The binder covered a largely helical surface of the target, a stress-response A/B barrel domain-containing protein from Adineta steineri, together with the neighbouring loops.

Target sequence: MAQNCVVTGCQLPDSPCCSRYGFCGGTAEHCDPAHGCQSGCWPASNKTKLYHHCITFRYRPEVTQAQIDSVTKAYIDVGNKALINGKKYVKIAGGRTISTEGIESNFRNGFVLTFTSAADRFHFICCEKAHQDFGNFMGQYVTQTGYNVGFDFEEEISA

Starting nanobody: QVQLQESGGGLVQPGGSLRLSCAASGDTSNIYLMGWYRQAPGHQRELVAVKSRGPEEYYTESVKGRFTISRDNARKMVYLQMNSLKPEDTAVYYCNARVTIGRGGFGEGYEYWGQGTQVTVSS

Co-folded model of the target and the binder:
Amino acid sequence: MAQNCVVTGCQLPDSPCCSRYGFCGGTAEHCDPAHGCQSGCWPASNKTKLYHHCITFRYRPEVTQAQIDSVTKAYIDVGNKALINGKKYVKIAGGRTISTEGIESNFRNGFVLTFTSAADRFHFICCEKAHQDFGNFMGQYVTQTGYNVGFDFEEEISA
Amino acid sequence: QVQLQESGGGLVQPGGSLRLSCAASGDTSNIYLMGWYRQAPGHQRELVAVKSRGPEEYYTESVKGRFTISRDNARKMVYLQMNSLKPEDTAVYYCNARVTIGRGGFGEGYEYWGQGTQVTVSS
Repeated sequence: MAQNCVVTGCQLPDSPCCSRYGFCGGTAEHCDPAHGCQSGCWPASNKTKLYHHCITFRYRPEVTQAQIDSVTKAYIDVGNKALINGKKYVKIAGGRTISTEGIESNFRNGFVLTFTSAADRFHFICCEKAHQDFGNFMGQYVTQTGYNVGFDFEEEISA
Repeated sequence: QVQLQESGGGLVQPGGSLRLSCAASGDTSNIYLMGWYRQAPGHQRELVAVKSRGPEEYYTESVKGRFTISRDNARKMVYLQMNSLKPEDTAVYYCNARVTIGRGGFGEGYEYWGQGTQVTVSS
């Protein structure tokens, strides 16, 4: 059929979704927002999302590996201390760098923080005391600027 | 350095409304969170609401549905619309700004506080 359902819409009850290619249909290729559905789509809430914060640190030259390991342990332990209604809400994986490609820009340890909701991610950023306490602790080992790089992203998981 | 100037406090009857404003000046380019705290006599300062540069908002439970935080990033302003005010909302309200001291991510930053504005809810 013609590639113009963006203009005309989809008129058939069993083919309500306009695909990324402009064809009407009722399959995931037509209806799933993740496949580029343009109209008549399945609700975006059909998918489970995870929210990830990736962060890595570098330290002043005099800081020892033992001190960096204590920072690593402390950040991972934030995942045990951070509670909402008595329940843990962030998974923190992390460790020493094992990079050998020479593009790690002297960052010495790294972490991936994983949340199951956008609200929990924001609570951690704005308002989590365990995170704030960690920041105060690690502050003694880093320069005032340039000690971290962070990057947050979403991951869609099919239900 | 960041300076914060609150306004909009006052005396209001229960059920009434107030809108607090806070203007940030100085080195405002790295402010990533702005928010409101309050302190009643004999109590510790408590978080009321926090706003990101984007859509994220946080409210303490006792004000959800009654208070709304908003932010004008261009004017460096944060506002707190307080509706359905109750006597227990009586406090000095403080504007807060959190500044990242490096490129992106969690962790280290500075906080700055305003001088506070009194909100009194009584008949």

Residues are numbered sequentially along each chain, without an antibody numbering scheme, and every change was made in the binder. All structures and outcomes were computed, and none was confirmed by experiment.

## Step 1: E56M/I101V/Y110I

E56, in CDR2, formed a salt bridge with target R121 and lay against F122. In CDR3, I101 contacted target Q144 and Y110 grazed it. The variant's predicted binding was far weaker than the starting design's. It could not be placed reliably, perhaps because methionine cannot pair with arginine's charge.

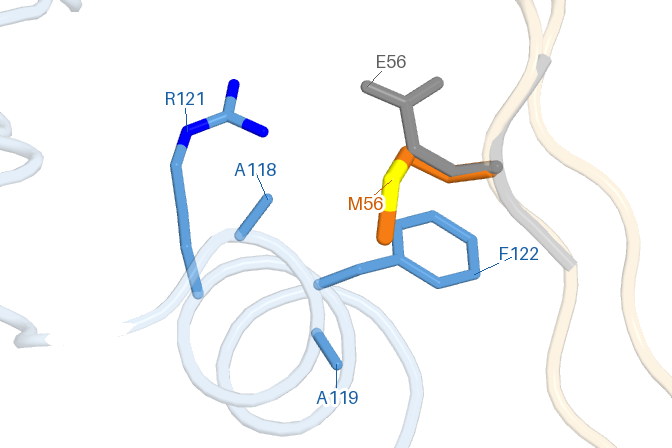
E56M near target R121 and F122, with the old side chain gray, the new one orange and target residues blue. These views use one predicted model apiece and draw its polar contacts as dashes; the discussion ignores those that don't recur across predictions.

## Step 2: S52T/F106W/E108N

S52, in CDR2, rested on target F122. In CDR3, F106 met target H131 and E108 had no steady partner. Predicted binding deteriorated sharply. No dependable pose emerged, and added bulk at 52 or 106 was one possible cause.

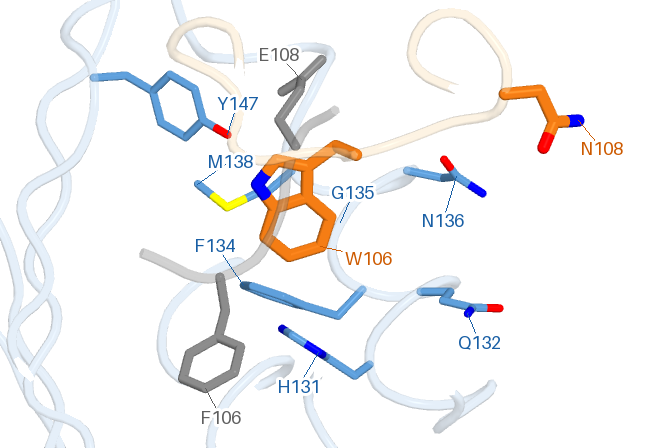
F106W/E108N near target H131, G135 and N136.

## Step 3: R103Y/F106M

R103, in CDR3, sat near the like charge of target R58, while F106 touched target H131. This form was predicted to grip about as tightly as the current lead, which stayed. Y103 brushed target N148 and M106 met M138. Removing the apparent repulsion brought no net benefit.

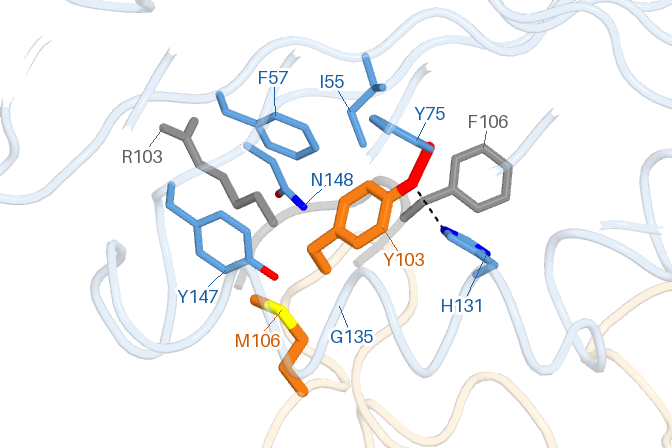
R103Y/F106M near target H131, Y147 and N148.

## Step 4: E108H/Y110F

E108 lacked a steady contact, and Y110 skimmed target Q144. Predicted binding was about as strong as before, so neither change was kept. In a shifted pose, H108 grazed target N136 and F110 lay against Q144 and T145, contacts that apparently added little.

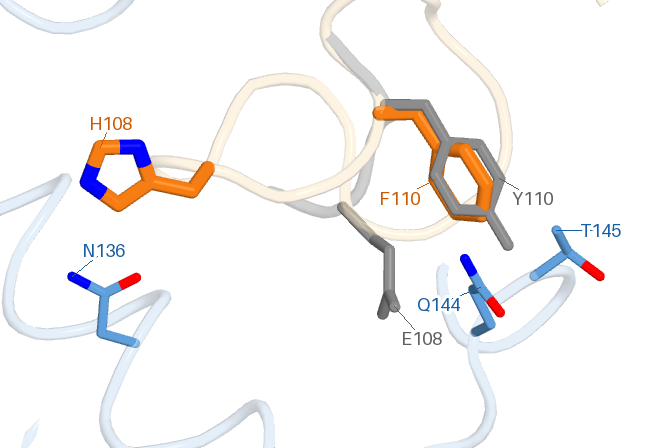
E108H/Y110F near target N136, Q144 and T145.

## Step 5: S52Y/E56P/G105L

S52 and E56 both touched target F122, E56 also paired with R121, and G105 in CDR3 brushed target N148. Predicted binding fell steeply, leaving no reliable pose. Tyrosine may have crowded F122, while proline removed a charge and restricted the backbone.

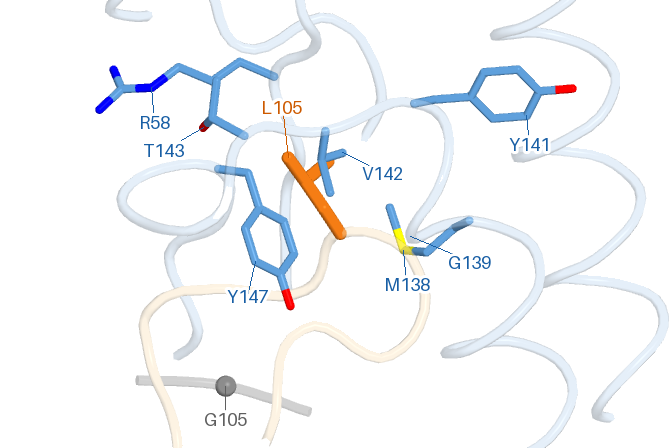
G105L near target M138, T143 and Y147.

## Step 6: Y58H/R98V/G104M

Y58, in CDR2, contacted target F122, H123, C126 and C127. In CDR3, R98 hydrogen-bonded to the target's C126 backbone and G104 grazed N148. The modelled grip loosened. As the pose shifted, H58 kept the same partners, M104 made a backbone hydrogen bond to target Y147, and Y110 settled against target Q144. V98 lost steady contact, which may have outweighed those additions.

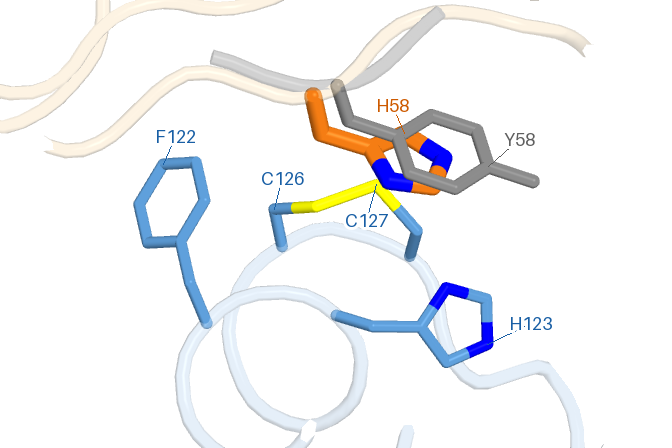
Y58H beside target F122, H123, C126 and C127.

## Step 7: G104S/F106L/Y110H

G104 lightly touched target N148, F106 met target H131, and Y110 skimmed target Q144. Predicted binding matched the current lead's, which stayed. S104 hydrogen-bonded to N148 and H110 to Q144, while L106 nestled among target H53, I55, F57, Y75 and H131. The richer contacts did not explain the flat result.

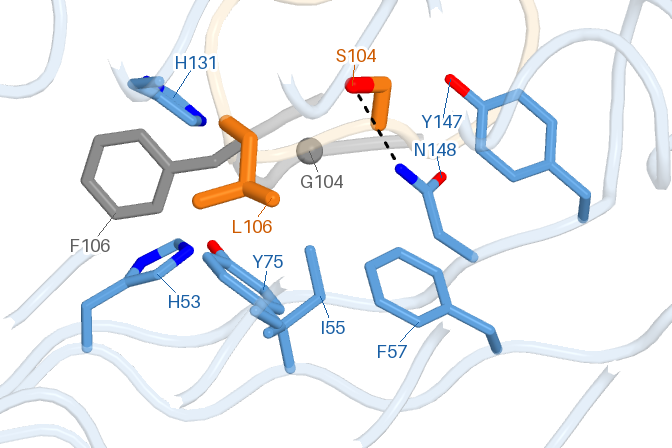
G104S/F106L near target F57, H131 and N148.

## Step 8: L33K/E56P/R98K

L33, in CDR1, lay against target F122 and C126. E56 paired with target R121, and R98 bonded to the target's C126 backbone. Predicted binding deteriorated badly, and the pose became uncertain. A charge against a nonpolar patch and the removal of the acid at 56 were both plausible causes.

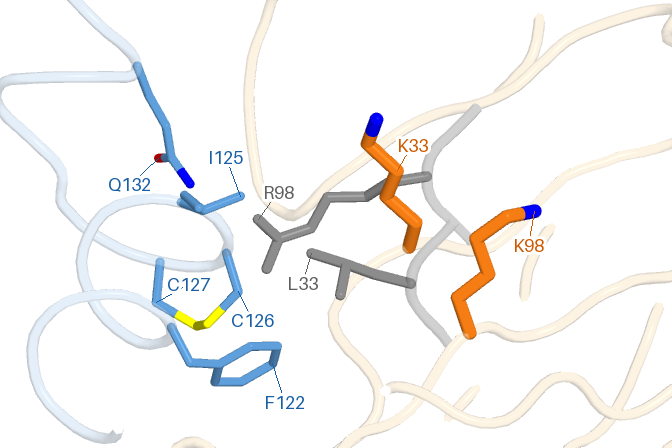
L33K/R98K near target F122, C126 and C127.

## Step 9: R98W/G104S/F106W

R98 reached the backbone of target C126, G104 brushed N148, and F106 contacted H131. This form was predicted to hold the target less tightly. No trustworthy pose was found, although the two bulky tryptophans may have been hard to accommodate.

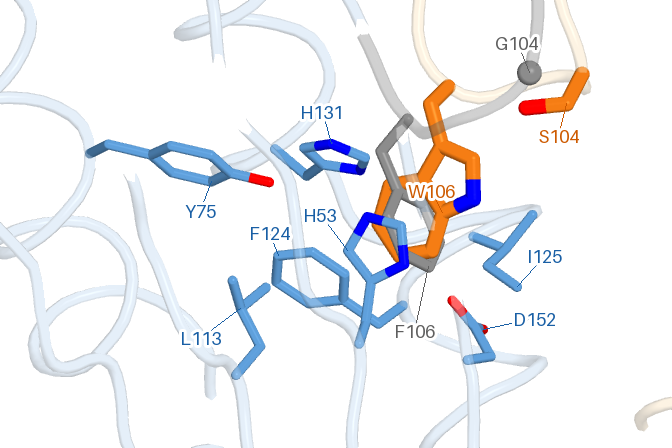
G104S/F106W near target H53, Y75 and H131.

## Step 10: L33V/Y58F

L33 touched target F122 and C126, and Y58 spanned target F122, H123, C126 and C127. Predicted binding was stronger, and the variant became the current lead. In a shifted pose, V33 kept both partners, F58 met target I84, A119 and H123, and binder V50 gained target C127. Trimming a carbon and a hydroxyl may have let the nonpolar surfaces fit more closely.

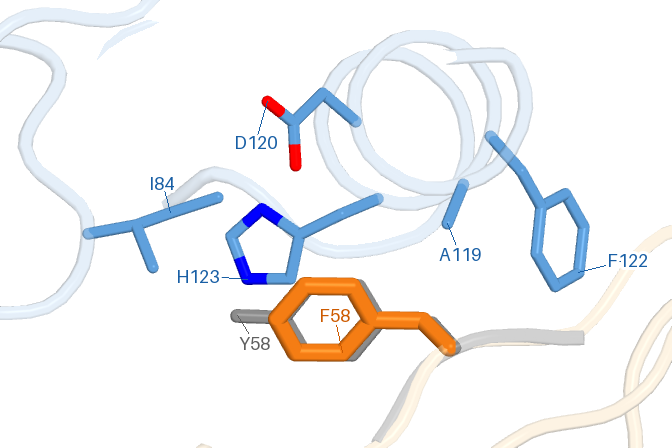
Y58F beside target I84, A119 and H123.

## Step 11: V50F/G102F/G105Q

V50, in CDR2, rested on target F122 and C127. In CDR3, G102 skimmed target Q144 and T145, and G105 had no steady partner. Predicted binding dropped sharply, with no dependable pose. A ring at 50 may have overfilled the interface, or the loop may have needed its glycines.

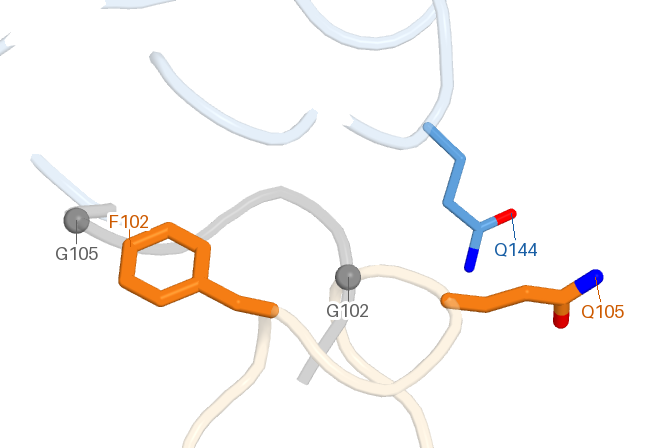
G102F/G105Q near target Q144.

## Step 12: E56D/F58W/G107R

E56 paired with target R121 and touched F122, F58 met target I84, A119 and H123, and G107 in CDR3 grazed target Q132. The modelled grip tightened, making this the current lead. The pose shifted, with D56 keeping both contacts and W58 retaining A119 and H123. R107 brushed target G139, T143, Q144 and Y147, and binder E57 gained a salt bridge to target R20. That added pairing may have helped, though no change was tested alone.

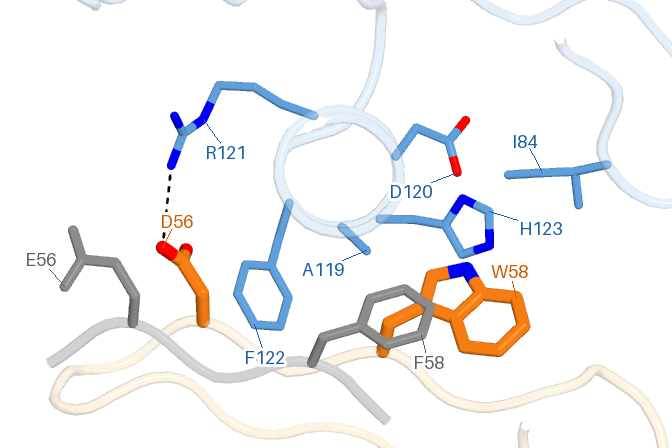
E56D/F58W beside target A119, R121, F122 and H123.

## Step 13: D56F/Y59F/R107K

D56 paired with target R121 and touched F122. Y59, in CDR2, had no steady contact, and R107 skimmed the target around Q144. Predicted binding was far weaker, and the binder could not be placed reliably. Losing the acid at 56 was again the likeliest reason.

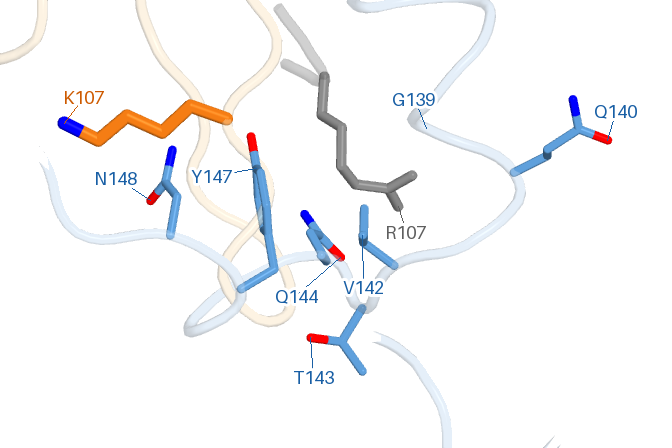
R107K near target G139, T143, Q144 and Y147.

## Step 14: R103S/F106N

R103 now hydrogen-bonded to the backbone of target N148, and F106 lay against target F57, G135 and M138. Predicted binding deteriorated. S103 merely grazed target N148, and N106 target Q144. The small polar replacements probably gave up useful bonding and nonpolar contact.

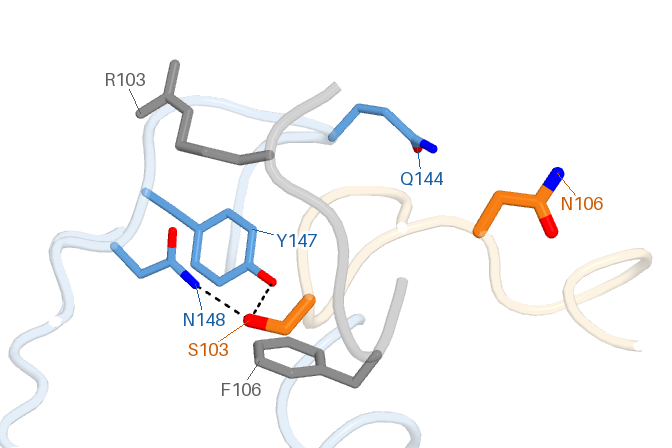
R103S/F106N near target Q144, Y147 and N148.

## Step 15: W58F/R98K/E108F

W58 touched target A119 and H123, R98 only brushed target C126, C127 and Q132, and E108 had no steady partner. This form was predicted to grip more tightly and became the current lead. In a shifted pose, F58 regained target I84, K98 lay against target C126, and F108 covered target G135. Binder E57 lost its salt bridge, and F106 left target G135 and M138. The new packing presumably outweighed these losses.

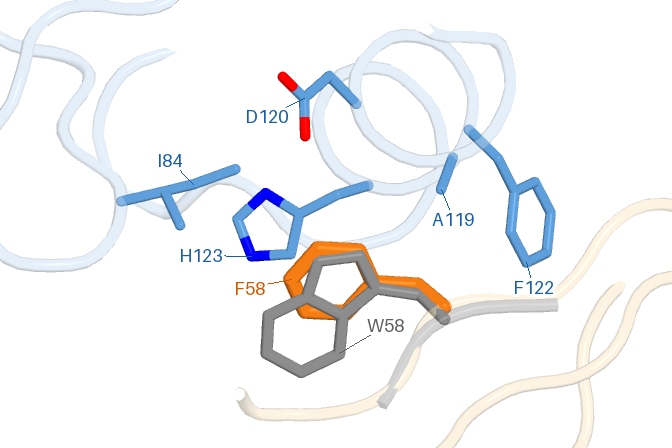
W58F beside target I84, A119 and H123.

## Step 16: R103G/R107K

R103 had no steady contact, and R107 grazed target G135 and N136. Predicted binding was essentially unchanged, so neither change was kept. G103 made no steady contact either, K107 met target G135, and F106 gained target H131, F134 and G135. These contacts seemed to matter little.

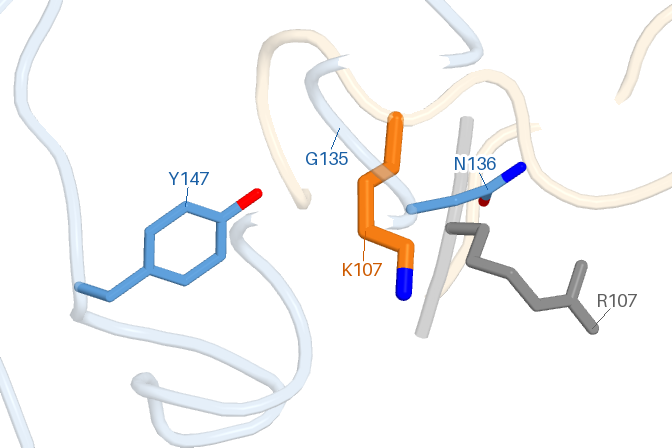
R107K near target G135, N136 and Y147.

## What the target wants

The best design came from step 15 and differed from the start by L33V/E56D/Y58F/R98K/G107R/E108F. Its interface was modelled with confidence, and its predicted binding was far stronger than the starting design's.

Final nanobody: QVQLQESGGGLVQPGGSLRLSCAASGDTSNIYVMGWYRQAPGHQRELVAVKSRGPDEFYTESVKGRFTISRDNARKMVYLQMNSLKPEDTAVYYCNAKVTIGRGGFRFGYEYWGQGTQVTVSS

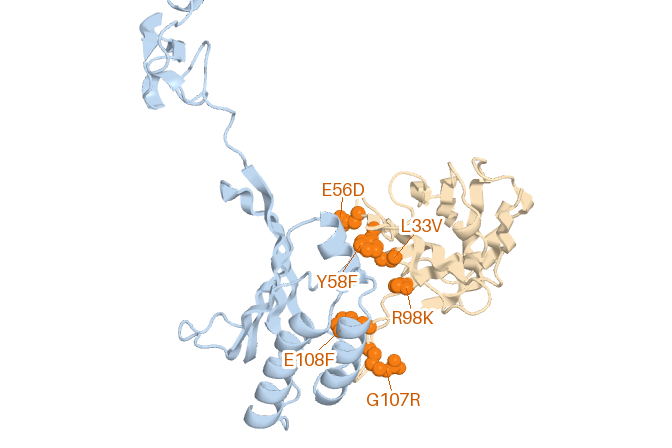
The whole final complex, with the target pale blue, the binder pale orange and side chains that differ from the start as orange spheres.

The predictions favored compact side chains against target F122, C126 and C127, supplied by binder V33, V50, S52 and framework L47. They also favored an acid at binder position 56 facing target R121, and a nonpolar aromatic at 58, with phenylalanine reaching target I84, A119 and H123. In CDR3, the favored design set the long chain of K98 against target C126 and the ring of F108 over target G135, where glycine leaves room for a flat side chain. Added contacts from binder positions 103 to 107 and 110 often brought no predicted gain.

The predictions disfavored variants that removed the acid at 56, enlarged 50 or 52, put a charge at 33, placed valine or tryptophan at 98, or placed tryptophan or asparagine at 106. Because changes always came in groups, each of these preferences remained an inference.